Side-chain changes in a nanobody designed against a TIGR04076 family protein

The starting design is a nanobody of 126 residues, modelled with its three complementarity-determining regions (CDRs) lying across the beta strands of its target, a TIGR04076 family protein from Clostridia. All structures and all gains or losses in binding described here are computed predictions, and none has been checked by experiment.

Target sequence: MGRVRITVLHKSFFPELANTYLTDGDAVGPCDLLEEGQVYLYEGDGEKPTGFCPWAWADLFRYVCALAAGADYSPWHKQAGAQLRCCSDGVRPVAFYLERID

Starting nanobody: QVQLQESGGGLVQAGGSLRLSCAASGSSFLSLRMGWYRQAPGKEREFVAGILTPVLTKYADSVKGRFTISRDNAKNTVYLQMNSLKPEDTAVYYCAVADPNADLKELPLEEKYKYWGQGTQVTVSS

The predicted pose of the binder on its target:
């Protein structure tokens, strides 16, 4: 199994949705667990990288495993062995760039 | 093992522009984390710019707004576009490859860089 690098690419936030649907939505902001530019490494062992968000890991796990096993989404994605994904937070999703690195 | 070859250095008048290229080769990595450093005579080597992804870049304050780092992943090549050059930009410029696990905040940390190029001279005349 190959290793997969997970880069925290972009933190989104939809204040109009937070204000409309969440209790105290005006106090809600972008994800406060992860920072853009953080990097995590999946070692090919089935384990969540230390310190990575467990919710995002649940969303990403099957894609990380598929990349580690040799999946290639070109030409849909420009780079072979890579995929853009996000966590499933409805108001403040985080985008991740996933790359097989060996 | 990664081998790096810089090119594009030379002599230019103040206010001018140069574009440096750094081509990577070897039993390599599909996508590299890369940076540019420079060393002027009698000074320590200093960070210039770094790139994790095309949208996650970092610059030294002294070059912000004048220099742009970019990459072509298909060619394993990183570029440094240097505009509005000043005599104080005169230095040997080095490209380097960071640890695959380096994050954005770590790009200015010289100890995170494993492979270094030979350098290309940039001279800015006044």

Residues are numbered sequentially along each chain, not by an antibody scheme. In CDR1, S31 makes a backbone hydrogen bond to target R5, while R33 meets target R5, T7 and E99. In CDR2, L52 rests on target G37, and T53, V55 and L56 gather around target L9. From CDR3, N101 touches target L41, D103 lies against target Q38 and V39, and L104 pairs with target G37. Each variant is made from the parent sequence, meaning the best design so far, and is compared with it.

The first variant carries L104H, replacing a leucine that lies against target G37 and shares a backbone-to-backbone hydrogen bond with it. Predicted affinity falls. The variant has no reliable placement on the target, so its contacts are unknown, but a polar ring may cover the exposed backbone of a glycine less well than leucine does.

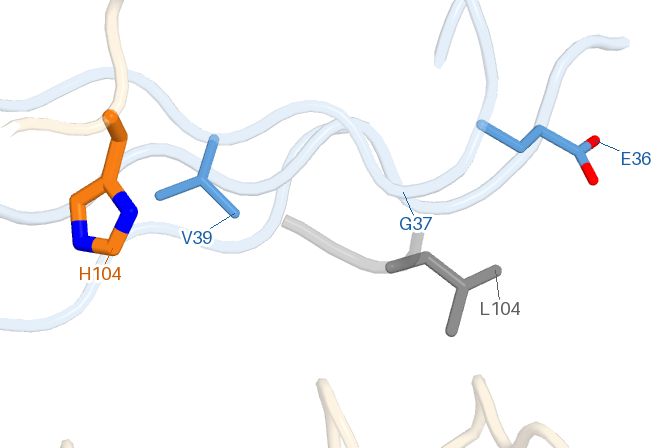
L104H laid onto the parent's pose near target E36, G37 and V39, with the old side chain gray, the new one orange and target residues blue. These views use one predicted model apiece and draw its polar contacts as dashes; the text counts only contacts that most of the models share.

R33K exchanges one positive side chain for another. The arginine hydrogen bonds to target T7, forms a salt bridge with target E99 and lies against target R5 despite their like charges. The variant is a poorer predicted binder, with an uncertain pose. Charge alone appears insufficient: lysine lacks the flat guanidinium group that lets arginine reach several partners at once.

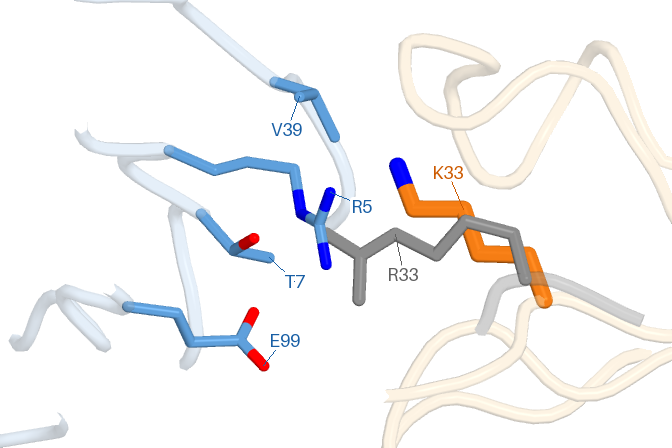
R33K beside target R5, T7, V39 and E99.

F29L and S31D are made together in CDR1, where F29 has no steady target contact and S31 has its backbone bond to target R5. The pair is predicted to bind more weakly, and no dependable complex emerges. Aspartate might be repelled by target E99, although the loss of phenylalanine could equally disturb the loop.

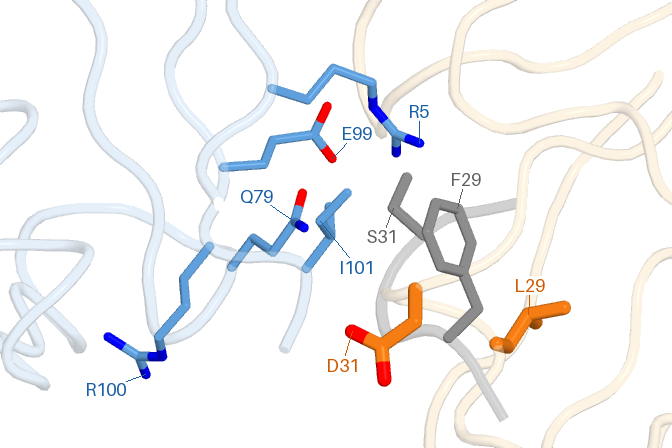
S31D and F29L with target R5, Q79, E99, R100 and I101.

P100A removes a CDR3 proline that only grazes target R5, V39 and I101. Predicted affinity is essentially unchanged, and the parent sequence is kept. The alanine makes a backbone hydrogen bond to target R5, while binder N101 loses its contact with target L41, so gain and loss may roughly cancel.

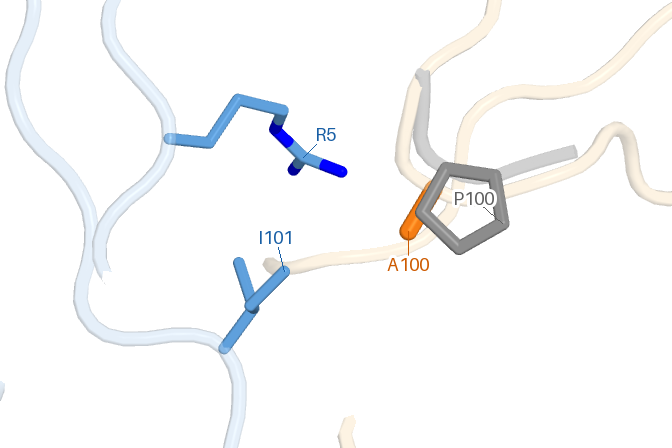
P100A near target R5 and I101.

D103Y puts an aromatic ring where aspartate lies against target Q38 and V39. The result is a poorer predicted binder that cannot be placed with confidence. Tyrosine may be too bulky beside this strand, or the acidic group may be missed.

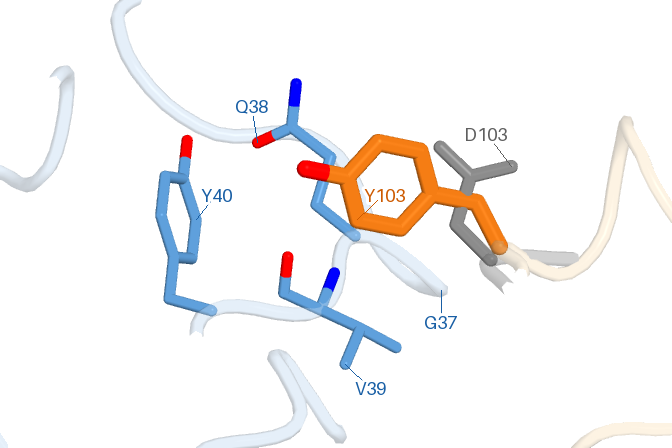
D103Y superposed on the parent's pose along target G37, Q38, V39 and Y40.

The next variant combines L56I, at a leucine touching target L9, with D103E, at the aspartate touching target Q38 and V39. Predicted affinity falls, and the binding geometry is unresolved. Isoleucine branches closer to the backbone than leucine and might fit target L9 less well, but the effects of the two mutations cannot be separated here.

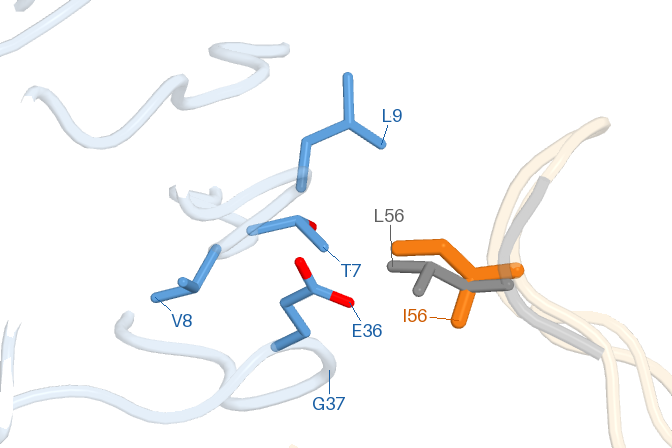
L56I laid onto the parent's pose near target T7, V8, L9, E36 and G37.

S31G and L52P alter the serine bonded to target R5 and the leucine resting on target G37. This variant is predicted to bind more weakly and has no well-defined pose. Glycine loosens a backbone and proline restricts it, so either could change the shape of its loop.

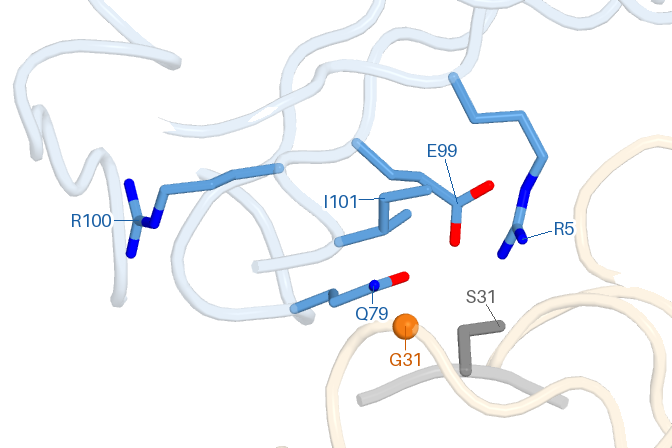
S31G beside target R5, Q79, E99, R100 and I101.

F29W enlarges a residue with no steady target contact, while the accompanying T53I removes the hydroxyl from a threonine touching target L9. Together they give a poorer predicted binder. Isoleucine would seem a reasonable neighbour for leucine, and there are no trustworthy new contacts to explain the result.

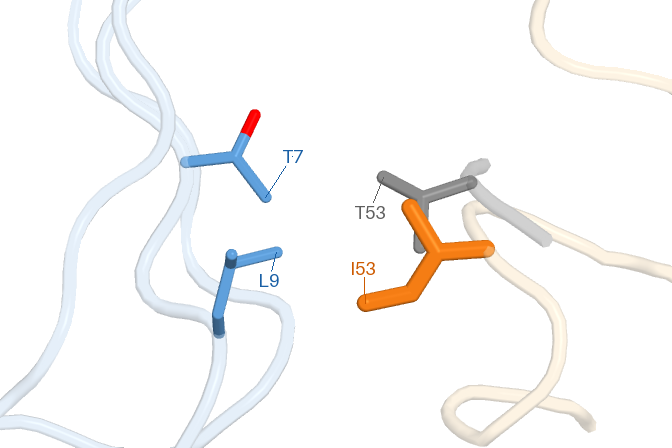
T53I next to target T7 and L9.

D103N turns the acid lying against target Q38 and V39 into an amide of almost the same size. Predicted affinity falls, leaving the placement in doubt. Since bulk hardly changes, the position probably favors a carboxylate, which would also fit the tyrosine result.

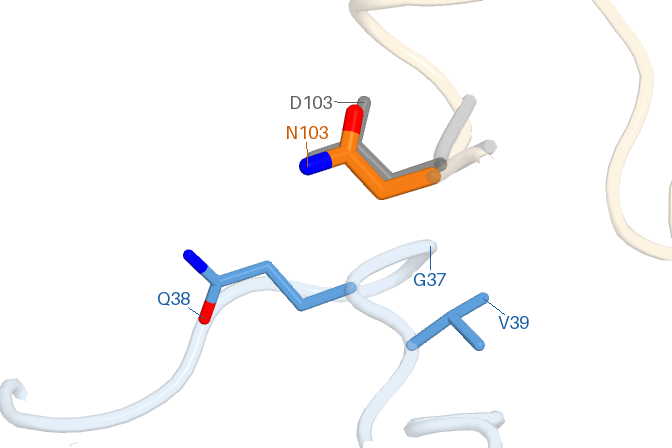
D103N along target G37, Q38 and V39.

S31Y and A102F introduce two aromatic rings, one at the serine bonded to target R5 and one at an alanine that just brushes target V39. The variant is predicted to bind more weakly. Its contacts cannot be assigned, though either ring could crowd a space that a small residue fits.

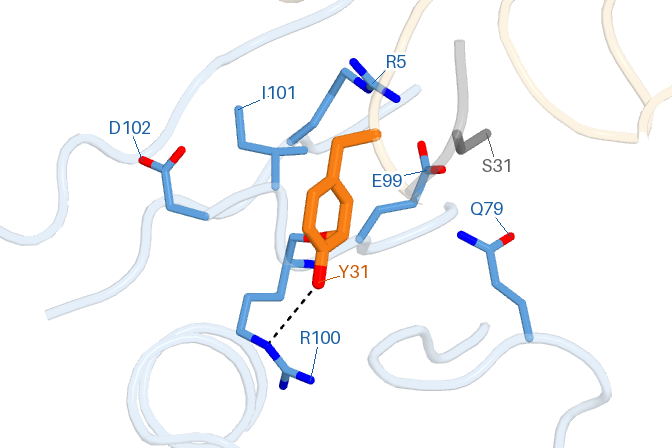
S31Y among target R5, Q79 and E99 to D102.

T53R replaces the threonine against target L9 with a long, positive side chain. It is a poorer predicted binder, without a settled pose. A compact residue probably suits this nonpolar contact better than a charged group that must stay hydrated.

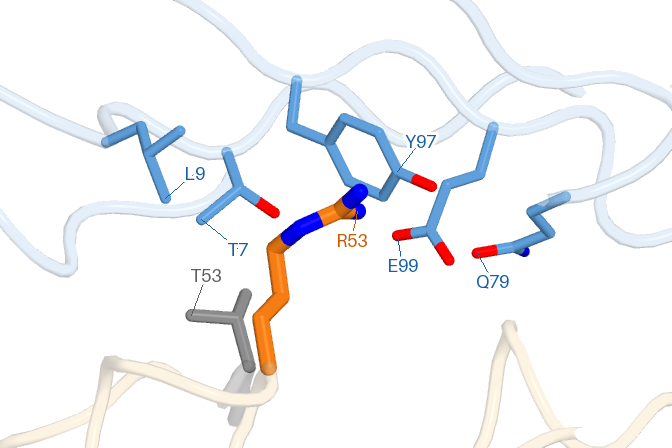
T53R superposed on the parent's pose near target T7, L9, Q79, Y97 and E99.

L30K places a charge at a CDR1 leucine that makes only glancing contact with target A80. Predicted affinity falls, and the modelled complex is unreliable. So slight a contact explains little, although repulsion from target R5 or R100 is one possibility.

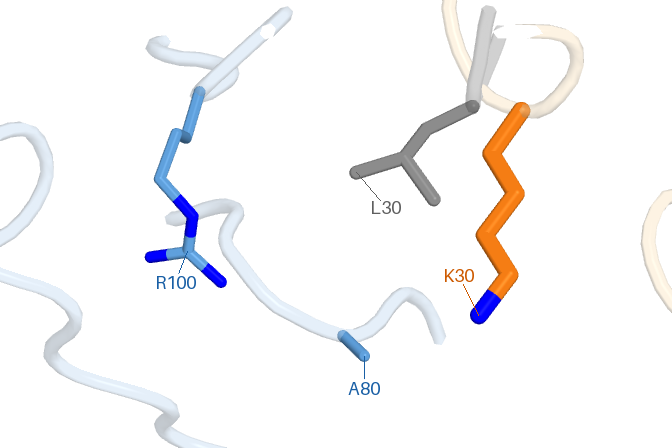
L30K near target A80 and R100.

S31R and T53K add positive charges at the serine bonded to target R5 and the threonine touching target L9. The double mutant is predicted to bind more weakly, in no clear orientation. Lysine may share the difficulty of arginine at binder position 53, and the new R31 could be repelled by target R5.

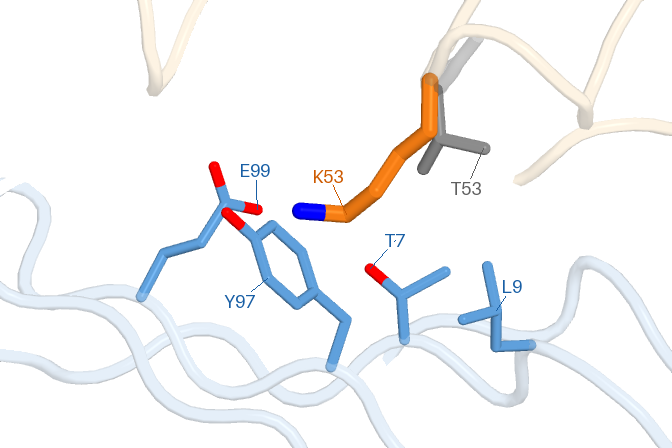
T53K laid onto the parent's pose near target T7, L9, Y97 and E99.

L56A trims a leucine touching target L9 to a methyl group. Predicted affinity falls, so the parent sequence is still the starting design. No firm pose is obtained, but alanine is probably too short to maintain the nonpolar contact.

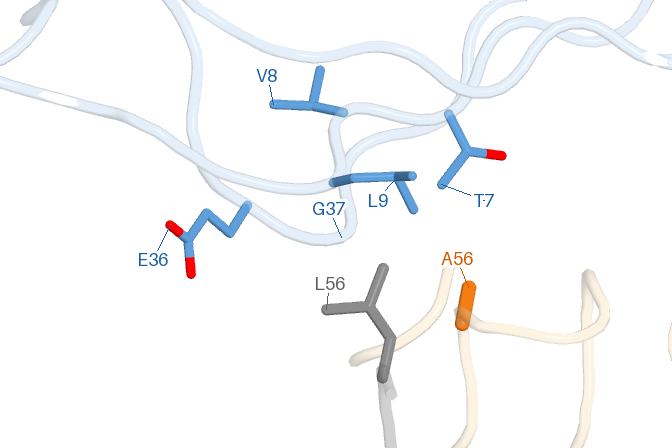
L56A beside target T7, V8, L9, E36 and G37.

N101L and D103E are paired in CDR3, where the asparagine touches target L41 and the aspartate touches target Q38 and V39. This variant is a far better predicted binder and becomes the parent sequence. Binder L101 lies against both L41 and R5 of the target. Binder E103 keeps the aspartate's contacts and adds a hydrogen bond to the backbone of target V39, while the salt bridge between binder R33 and target E99 is lost.

Leucine plausibly matches the nonpolar surface of target L41 better than asparagine does, and the extra methylene of glutamate may bring the carboxylate within reach of the target backbone. Neither mutation is tested alone, however. D103E also appeared with L56I in a poorer predicted binder, which shows why a mutation cannot be judged from one pairing.

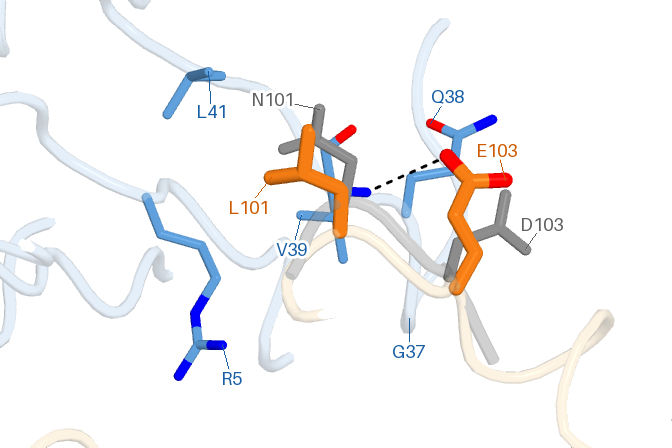
D103E and N101L with target R5, G37, Q38, V39 and L41.

L30S shortens a leucine that, in the new parent sequence, presses against target R5, E99 and I101. Predicted affinity rises, and the mutation is carried forward. The serine makes only light contact with target Q79 and E99, so added packing does not explain the gain. A small, neutral, polar residue may sit more easily among these charged groups than leucine does, without bringing the positive charge of the lysine tried earlier.

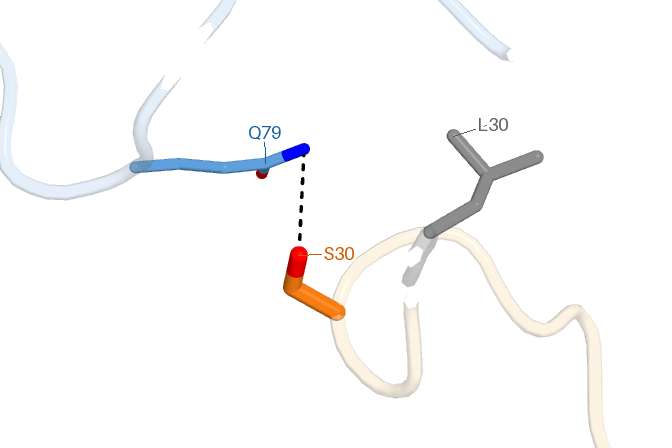
L30S near target Q79, with the previous binder laid onto the new pose.

S31T adds a methyl group to the serine bonded to target R5, and M34F changes a residue with no steady target contact. The variant is predicted to bind more tightly, and both mutations are kept. Binder T31 retains the backbone bond and gains contact with target I101. Binder F34 has no steady target contact either, and binder L101 no longer rests on target R5 or V39. Threonine may supply a little nonpolar surface without the charge, bulk or flexibility of the earlier replacements at position 31, but phenylalanine could also contribute by supporting the loop from within.

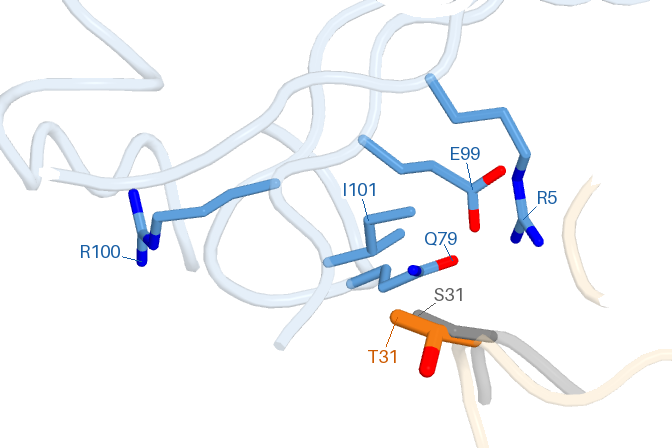
S31T beside target R5, Q79, E99, R100 and I101.

The best design overall therefore carries L30S, S31T, M34F, N101L and D103E, and is a far better predicted binder than the start. In its confidently modelled interface, binder R33 again forms the salt bridge with target E99, binder S30 rests on target Q79, and binder P100 makes a backbone hydrogen bond to target R5.

Final nanobody: QVQLQESGGGLVQAGGSLRLSCAASGSSFSTLRFGWYRQAPGKEREFVAGILTPVLTKYADSVKGRFTISRDNAKNTVYLQMNSLKPEDTAVYYCAVADPLAELKELPLEEKYKYWGQGTQVTVSS

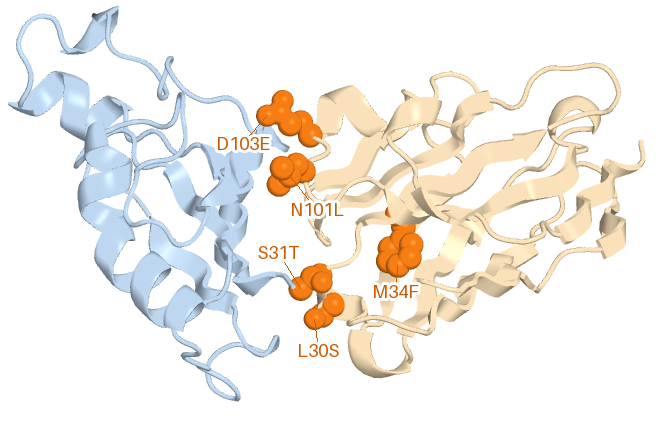
The final complex, with the target pale blue, the binder pale orange and the side chains that differ from the start as orange spheres.

Against this target, the predictions favor a binder that combines hydrogen bonds along the strands with closely fitted nonpolar contacts. In CDR1 they favor arginine at 33, facing target T7 and E99, and small neutral residues at 30 and 31. In CDR2 they favor keeping threonine at 53 and leucine at 56 around target L9, alongside binder L52 and V55. In CDR3 they favor leucine at 104 over target G37 and, as a pair, leucine at 101 against target L41 with glutamate at 103 reaching the backbone of target V39. They disfavor positive charge at binder positions 30 and 53, lysine at 33, a shortened side chain at 56, loss of the acid at 103 and histidine at 104. Charged, bulky or glycine residues at 31 also look unfavorable, though that evidence comes only from paired mutations.